# Exploring a nanobody interface with MntR

The target is the transcriptional regulator MntR from Coprothermobacter.

Target sequence, possibly a single domain: MVEDTAPTQREEDIIEAIYRNPHRDQGVTVSELCKALVLAKPTVSLMVKKLQEKGLVTREPYKKIFLTKQGTEKAKAILRRHEAIKEILIKSGTPEDIAELDACKMEHFLHTETLEALMNSLFDPKEKERHNKKQPI

Starting nanobody, numbered sequentially along the chain: EVQLVESGGGLVQPGGSLRLSCAASGGTLGSYDVGWFRQAPGKEREFVAAILTRFGYAAYADSVKGRFTISADNSKNTAYLQMNSLKPEDTAVYYCAKRDGRNPADWGQGTLVTVSS

A model of the two together, with the target as the first chain:
Amino acid sequence: MVEDTAPTQREEDIIEAIYRNPHRDQGVTVSELCKALVLAKPTVSLMVKKLQEKGLVTREPYKKIFLTKQGTEKAKAILRRHEAIKEILIKSGTPEDIAELDACKMEHFLHTETLEALMNSLFDPKEKERHNKKQPI
Amino acid sequence: EVQLVESGGGLVQPGGSLRLSCAASGGTLGSYDVGWFRQAPGKEREFVAAILTRFGYAAYADSVKGRFTISADNSKNTAYLQMNSLKPEDTAVYYCAKRDGRNPADWGQGTLVTVSS
């Protein structure tokens, strides 16, 4: 049942892009998402429709796209996971730009147990707690 | 910082061909999704084509399918857009873009393509 509401990797890109948009409170257009994500309009439109069916976005007014409360919480969770992976890689000696790229690739594939084990191995409880609460941008 | 420089634009007659290049410096282009957008005067920048590295395929706007081909040469750190059977409505500034899967796309400064008799 969790899988019925979970966004795919491409759908996660959409809700992250909306969340990170500084004007998201005024709504985001399909055109803006296409430019931000380097994607064609039909692709973005299909993903937005699927996100809407999952209750993660709405389209009002004039086809502008807004995150729902549920969509916002999902976006925050995705970004926290990304930042946790990036911090692990940086702590292990990876240069920041490489850590960013690798975190983008890894964030969809690690089991939570693996991520937790790595965090516990590399960070004391205070560092781990701070990271879990860190807001993107 | 990865910078993108487009080249290869110019004036061409309808039915002609051009090949656009997008050279990257300061980083490796092959780790990114890479694409082309275009902007005609008074219009929004619109998607043309992309290599979607994370998904393993190339995508094209319907208006250019069968006429345009996107490719990349990682040894030259360069992406290309081969444009065949050009039409006046293809007239636009063409922009190269790259994306790492999280951050918004970065853009080059553009190259002008004019298709005119």

All structures and binding outcomes here are computed predictions, not measurements.

## 1. A50Y

What does A50Y do in CDR2? The modelled interface deteriorates sharply. Ala50 only grazes the target's Val38, and with tyrosine no reliable pose emerges, perhaps because the ring lacks room. The starting design remains the baseline.

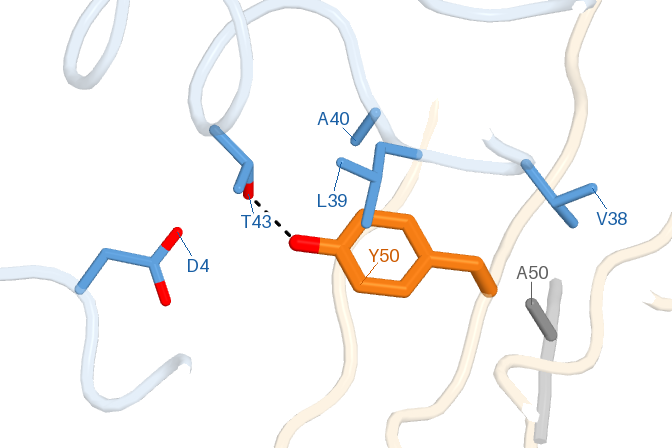
A50Y near target Val38, Leu39 and Ala40, with the old side chain gray, the new one orange and target residues blue. Here and below, any dashes link polar atoms that lie close in one sampled model; the text goes by what most predictions agree on, which may be fewer bonds.

## 2. S31F

How does S31F fare in CDR1? It causes a steep deterioration in the modelled interface and is dropped. Ser31 brushes the target's Leu101. A rigid ring may fit poorly here, but the variant's pose is too uncertain to tell.

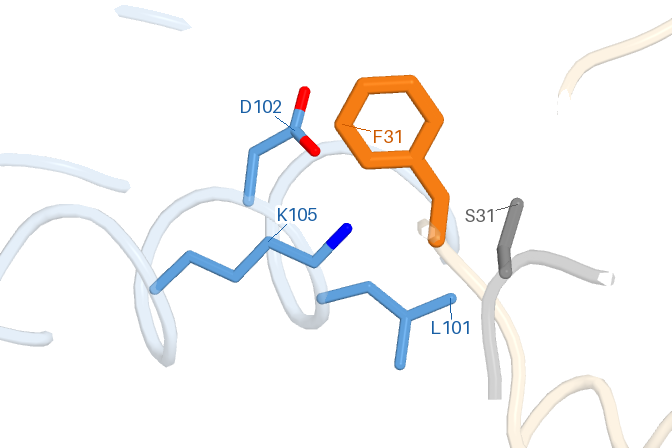
S31F near target Leu101, Asp102 and Lys105.

## 3. R102E

What follows from R102E, a charge reversal in CDR3? The modelled interface deteriorates badly, so arginine stays. Arg102 hydrogen-bonds to the target's His82 and forms salt bridges with Glu83 and Glu100. Glutamate yields no dependable pose, plausibly because those acids repel it.

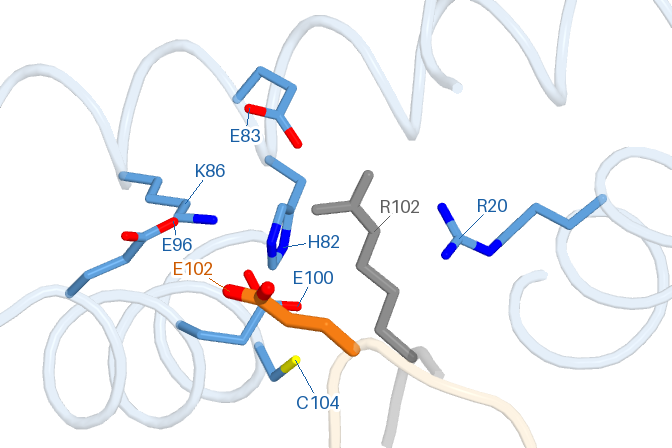
R102E overlaid on the baseline pose, near target His82, Glu83 and Glu100.

## 4. Y32I, L52I and R99S

How do Y32I, L52I and R99S act together across the three CDRs? The modelled interface deteriorates greatly, and none is kept. In the baseline, Tyr32 rests on the target's Leu101 and Leu52 on its Leu39, while Arg99 bonds to its Asp13 and Ala36 backbone. The variant cannot be placed confidently, and no single swap can be blamed.

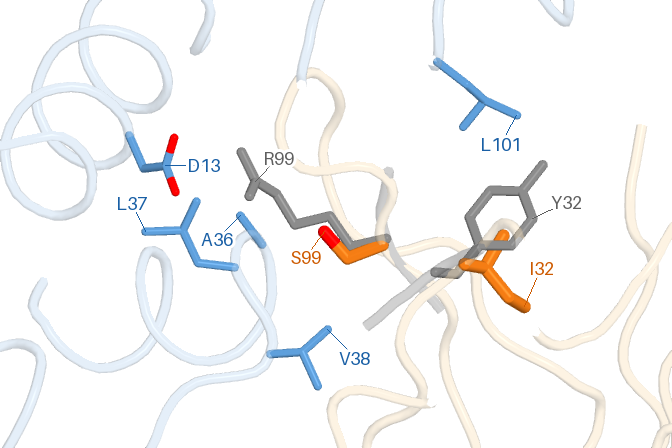
R99S and Y32I overlaid on the baseline pose, near target Asp13, Ala36 and Leu101.

## 5. V34L, Y57S and A105S

What about V34L, Y57S and A105S, one in each CDR? Together they make the modelled interface deteriorate, and the baseline stands. Leu34, like valine, hardly reaches the target's Val38. Ser57 loses tyrosine's hydrogen bond to target Arg10, and the backbone bond at binder position 105 shifts from target Ala36 to Lys35. The lost bond is a possible cause, though not isolated here.

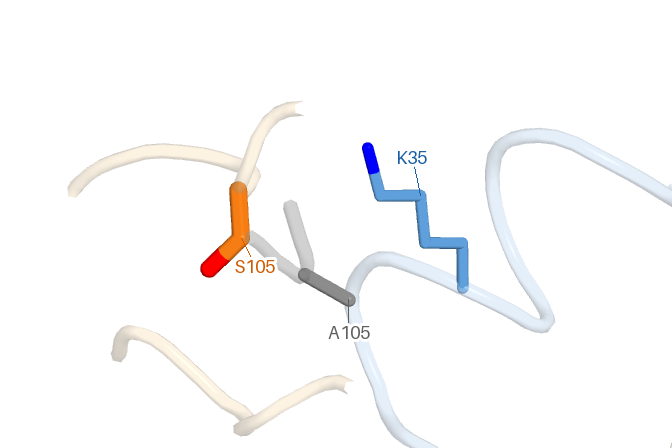
A105S near target Lys35, with the old binder overlaid on the new pose.

## 6. L52Y

What happens with L52Y in CDR2? The modelled interface improves, making this variant the baseline. Tyrosine preserves leucine's contact with the target's Leu39, reaches Arg10 and hydrogen-bonds to the Val38 backbone. A ring with a polar tip seems to suit a loop offering both greasy side chains and exposed backbone.

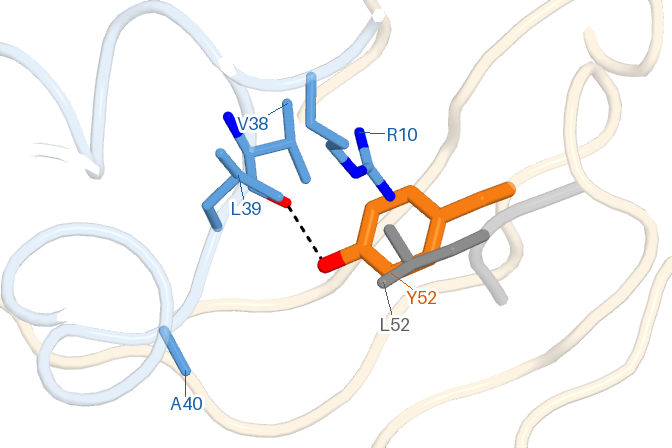
L52Y near target Arg10, Val38 and Leu39.

## 7. R102W

What does R102W do in CDR3? The modelled interface holds roughly level, and the swap is set aside. In this baseline, Arg102 forms salt bridges with the target's Glu16 and Glu107. Tryptophan gives these up but retains a hydrogen bond to target His82 and lies against Arg20, Leu79 and Cys104. Broad packing apparently compensates for the missing charge.

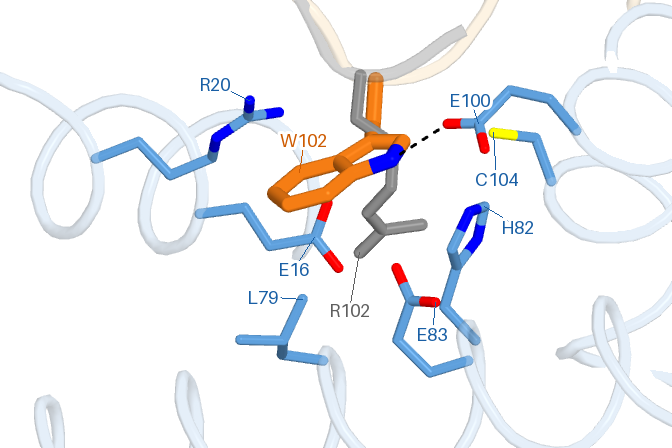
R102W near target Glu16, Arg20, Leu79, His82 and Cys104.

## 8. G35S, Y52Q and R54N

How does the combination of G35S in CDR1 with Y52Q and R54N in CDR2 fare? The modelled interface deteriorates severely, leaving the baseline in place. The swaps add bulk beside the target's Val38, remove the ring on its Leu39 and remove the charge paired with its Asp13. No trustworthy pose results, and their effects cannot be separated.

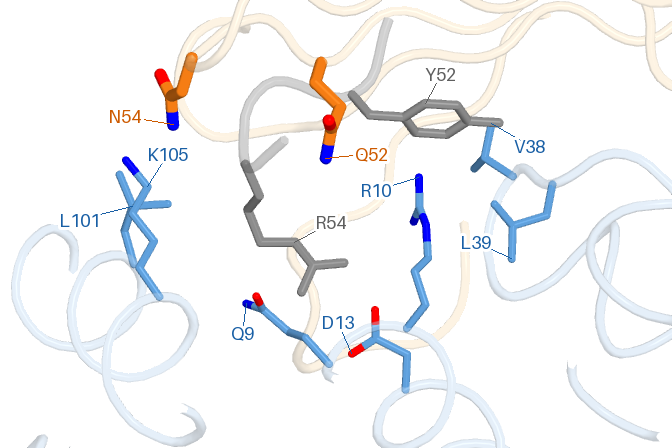
Y52Q and R54N overlaid on the baseline pose, near target Arg10, Asp13, Val38 and Leu39.

## 9. V34I

What comes of V34I in CDR1? The modelled interface is essentially unchanged, so valine stays. Both side chains merely skim the target's Val38, suggesting little to gain from an extra carbon.

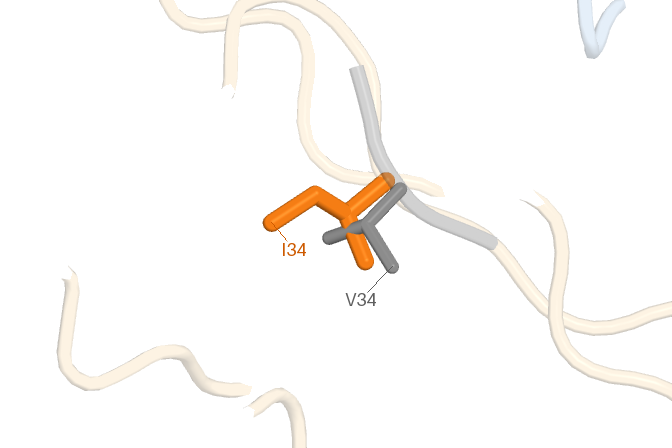
V34I, with no target residue close enough to draw.

## 10. Y57L

What does Y57L do in CDR2? The modelled interface deteriorates markedly, and tyrosine is retained. Leucine cannot reproduce the hydrogen bond to the target's Arg10, and the binder's Tyr52 also loses contact with that arginine. As the earlier serine hinted, this position seems to need both reach and a polar tip.

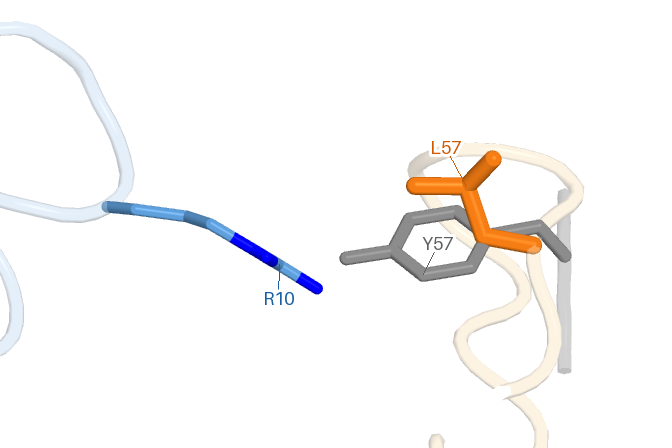
Y57L near target Arg10.

## 11. P104S

How does P104S affect CDR3? There is little change in the modelled interface, and the baseline stands. Serine sits against the target's Ala36 as proline does, so proline's rigidity appears dispensable.

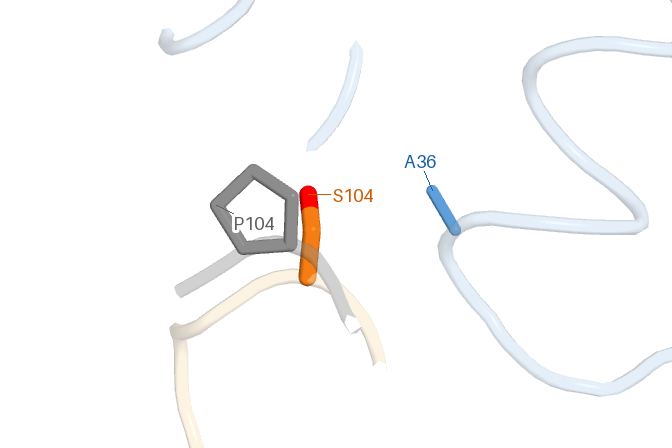
P104S near target Ala36.

## 12. R54G

What happens with R54G in CDR2? The modelled interface deteriorates, and the swap is discarded. Arg54 lies near the target's like-charged Arg10 but forms a salt bridge with Asp13. Glycine makes no lasting contact, so the lost attraction may outweigh any relief from repulsion.

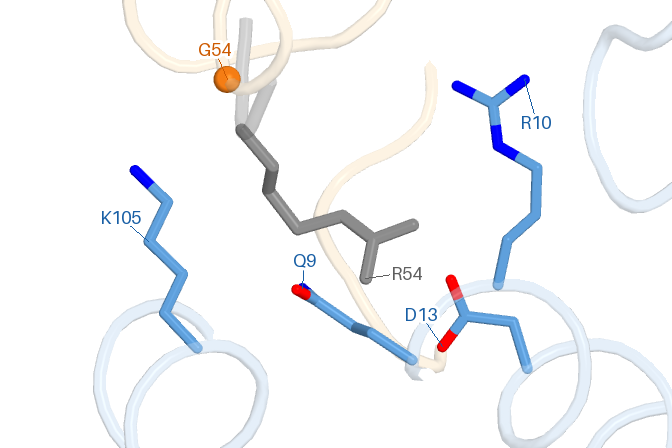
R54G near target Arg10 and Asp13.

## 13. R54V

What about R54V at the same CDR2 position? This swap makes the modelled interface deteriorate, so arginine stays. Valine touches the target's Lys105 but cannot pair with Asp13. Together with the glycine result, this suggests that arginine's length or charge matters.

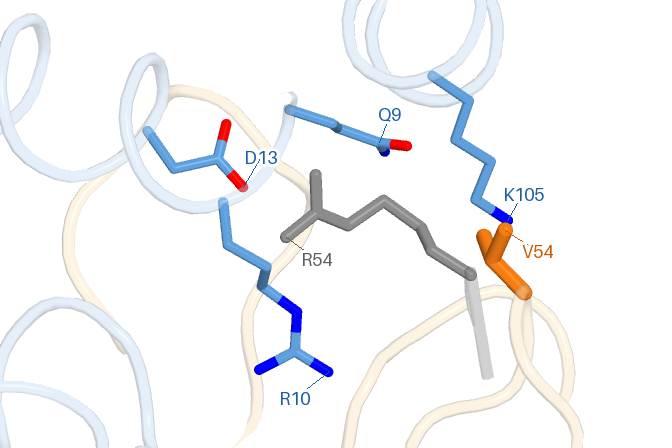
R54V near target Asp13 and Lys105.

## 14. V34P

What follows from V34P in CDR1? The modelled interface deteriorates drastically, and the swap is dropped. Valine's faint contact with the target's Val38 hardly explains the lack of a credible pose. Proline, which restricts the backbone and removes its hydrogen-bond donor, may disturb the nanobody's own fold.

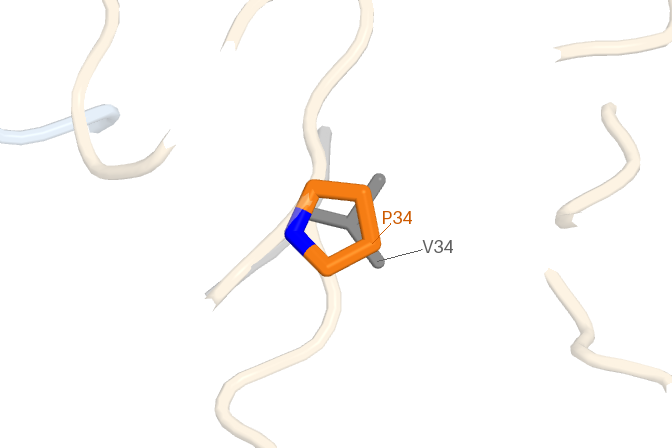
V34P overlaid on the baseline pose, with no target residue close enough to draw.

## 15. S31K, A97V and R102W

How does S31K in CDR1 combine with A97V and R102W in CDR3? The modelled interface improves, and all three enter the baseline. Lys31 extends serine's contact with the target's Leu101 to Ile98, while Val97 fits against Val38, which alanine scarcely reached. Trp102 trades salt bridges for a hydrogen bond to target Glu16 and wide packing that includes Ala17, Arg20, Leu37, His82 and Cys104. Since R102W alone was neutral, the gain probably involves one or both of the other swaps.

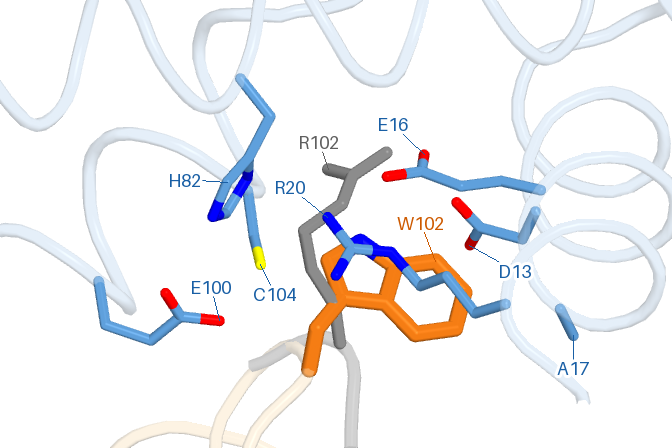
R102W near target Glu16, Ala17, Arg20, His82 and Cys104.

## 16. Y52H

What does Y52H do in CDR2? The modelled interface stays about the same, and tyrosine remains. Histidine preserves both the hydrogen bond to the target's Val38 backbone and the packing on Leu39, so either polar ring appears adequate.

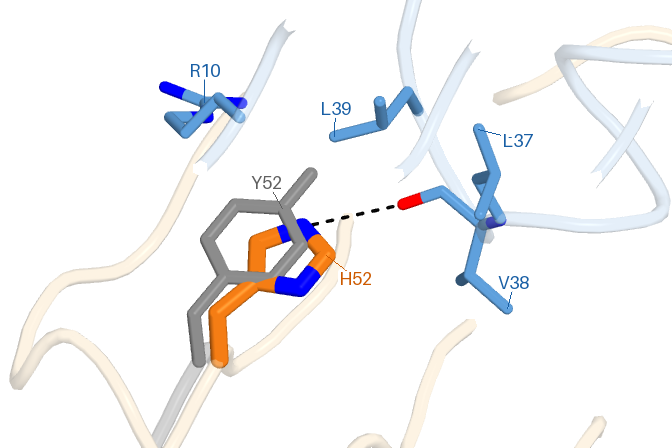
Y52H near target Val38 and Leu39.

## 17. G101M

How does G101M fare in CDR3? The modelled interface deteriorates, and glycine is kept. Methionine presses on the target's Cys104, which glycine only brushes. However, the binder's Tyr32 loses its own contact there, and Trp102 loses its hydrogen bond to target Glu16. The added bulk may displace its neighbours.

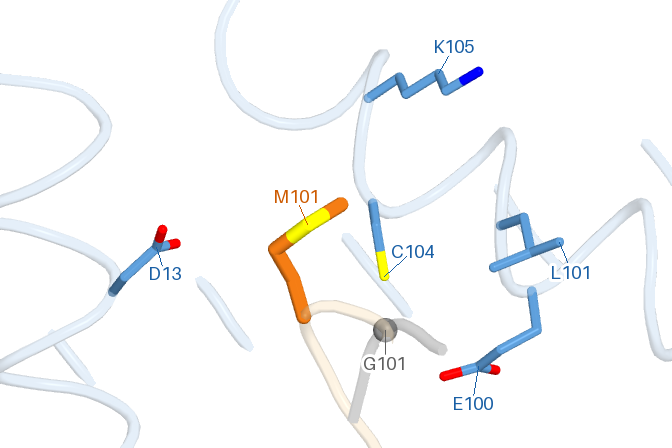
G101M near target Glu100, Leu101 and Cys104.

## 18. D100N

What comes of D100N in CDR3? The modelled interface improves, and the swap joins the baseline. Aspartate rests on the target's Leu101, whereas asparagine only grazes Glu100. The binder's Asn103, though, gains a hydrogen bond to target Glu96 and packs against Glu100. Removing a negative charge probably helps the loop settle beside this acidic helix.

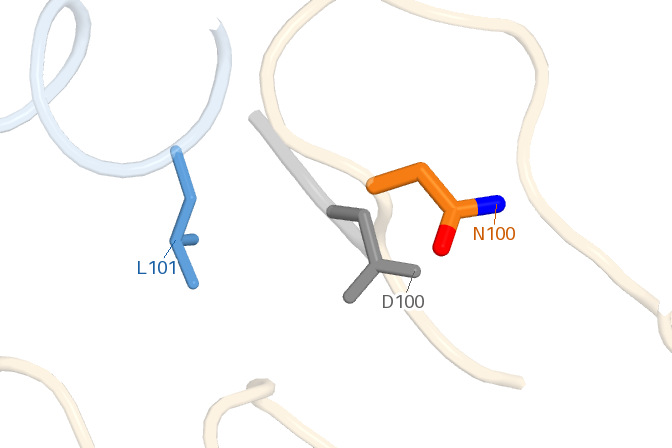
D100N near target Leu101.

## The resulting design

The best design overall carries S31K, L52Y, A97V, D100N and R102W. Its modelled interface is confidently predicted and greatly improved over the start.

Final sequence: EVQLVESGGGLVQPGGSLRLSCAASGGTLGKYDVGWFRQAPGKEREFVAAIYTRFGYAAYADSVKGRFTISADNSKNTAYLQMNSLKPEDTAVYYCVKRNGWNPADWGQGTLVTVSS

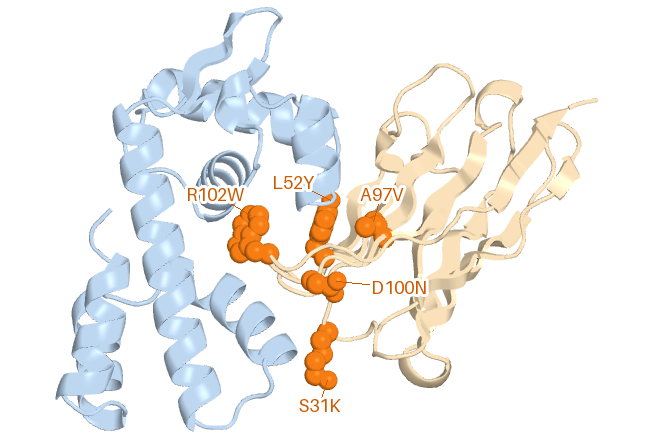
The final complex, with the target pale blue, the binder pale orange and the changed side chains as orange spheres.

## What MntR wants from a binder

The predictions favor close cover of the target's Val38–Ala40 loop and the helix end before it. Framework residues Phe37, Phe47 and Trp107 supply packing there, though they were never varied. Val97 and Arg99 also contact this stretch, and binder position 52 suits a hydrogen-bonding ring, tyrosine or histidine.

They also favor Tyr57 for its bond to the target's Arg10, and arginine over glycine or valine at binder position 54, although in the final model Arg54 lies against target Lys105 without its earlier salt bridge. Binder position 102 accepts arginine or tryptophan, the latter packing between target Glu16, Arg20, His82 and Cys104. Along the target's acidic helix, the models favor neutral Asn100, with Asn103 reaching target Glu96 and with Lys31 and Tyr32 covering target Ile98 and Leu101.

The predictions disfavor negative charge at binder positions 100 and 102, tyrosine at 50, phenylalanine at 31, methionine at 101, leucine at 57 and proline at 34.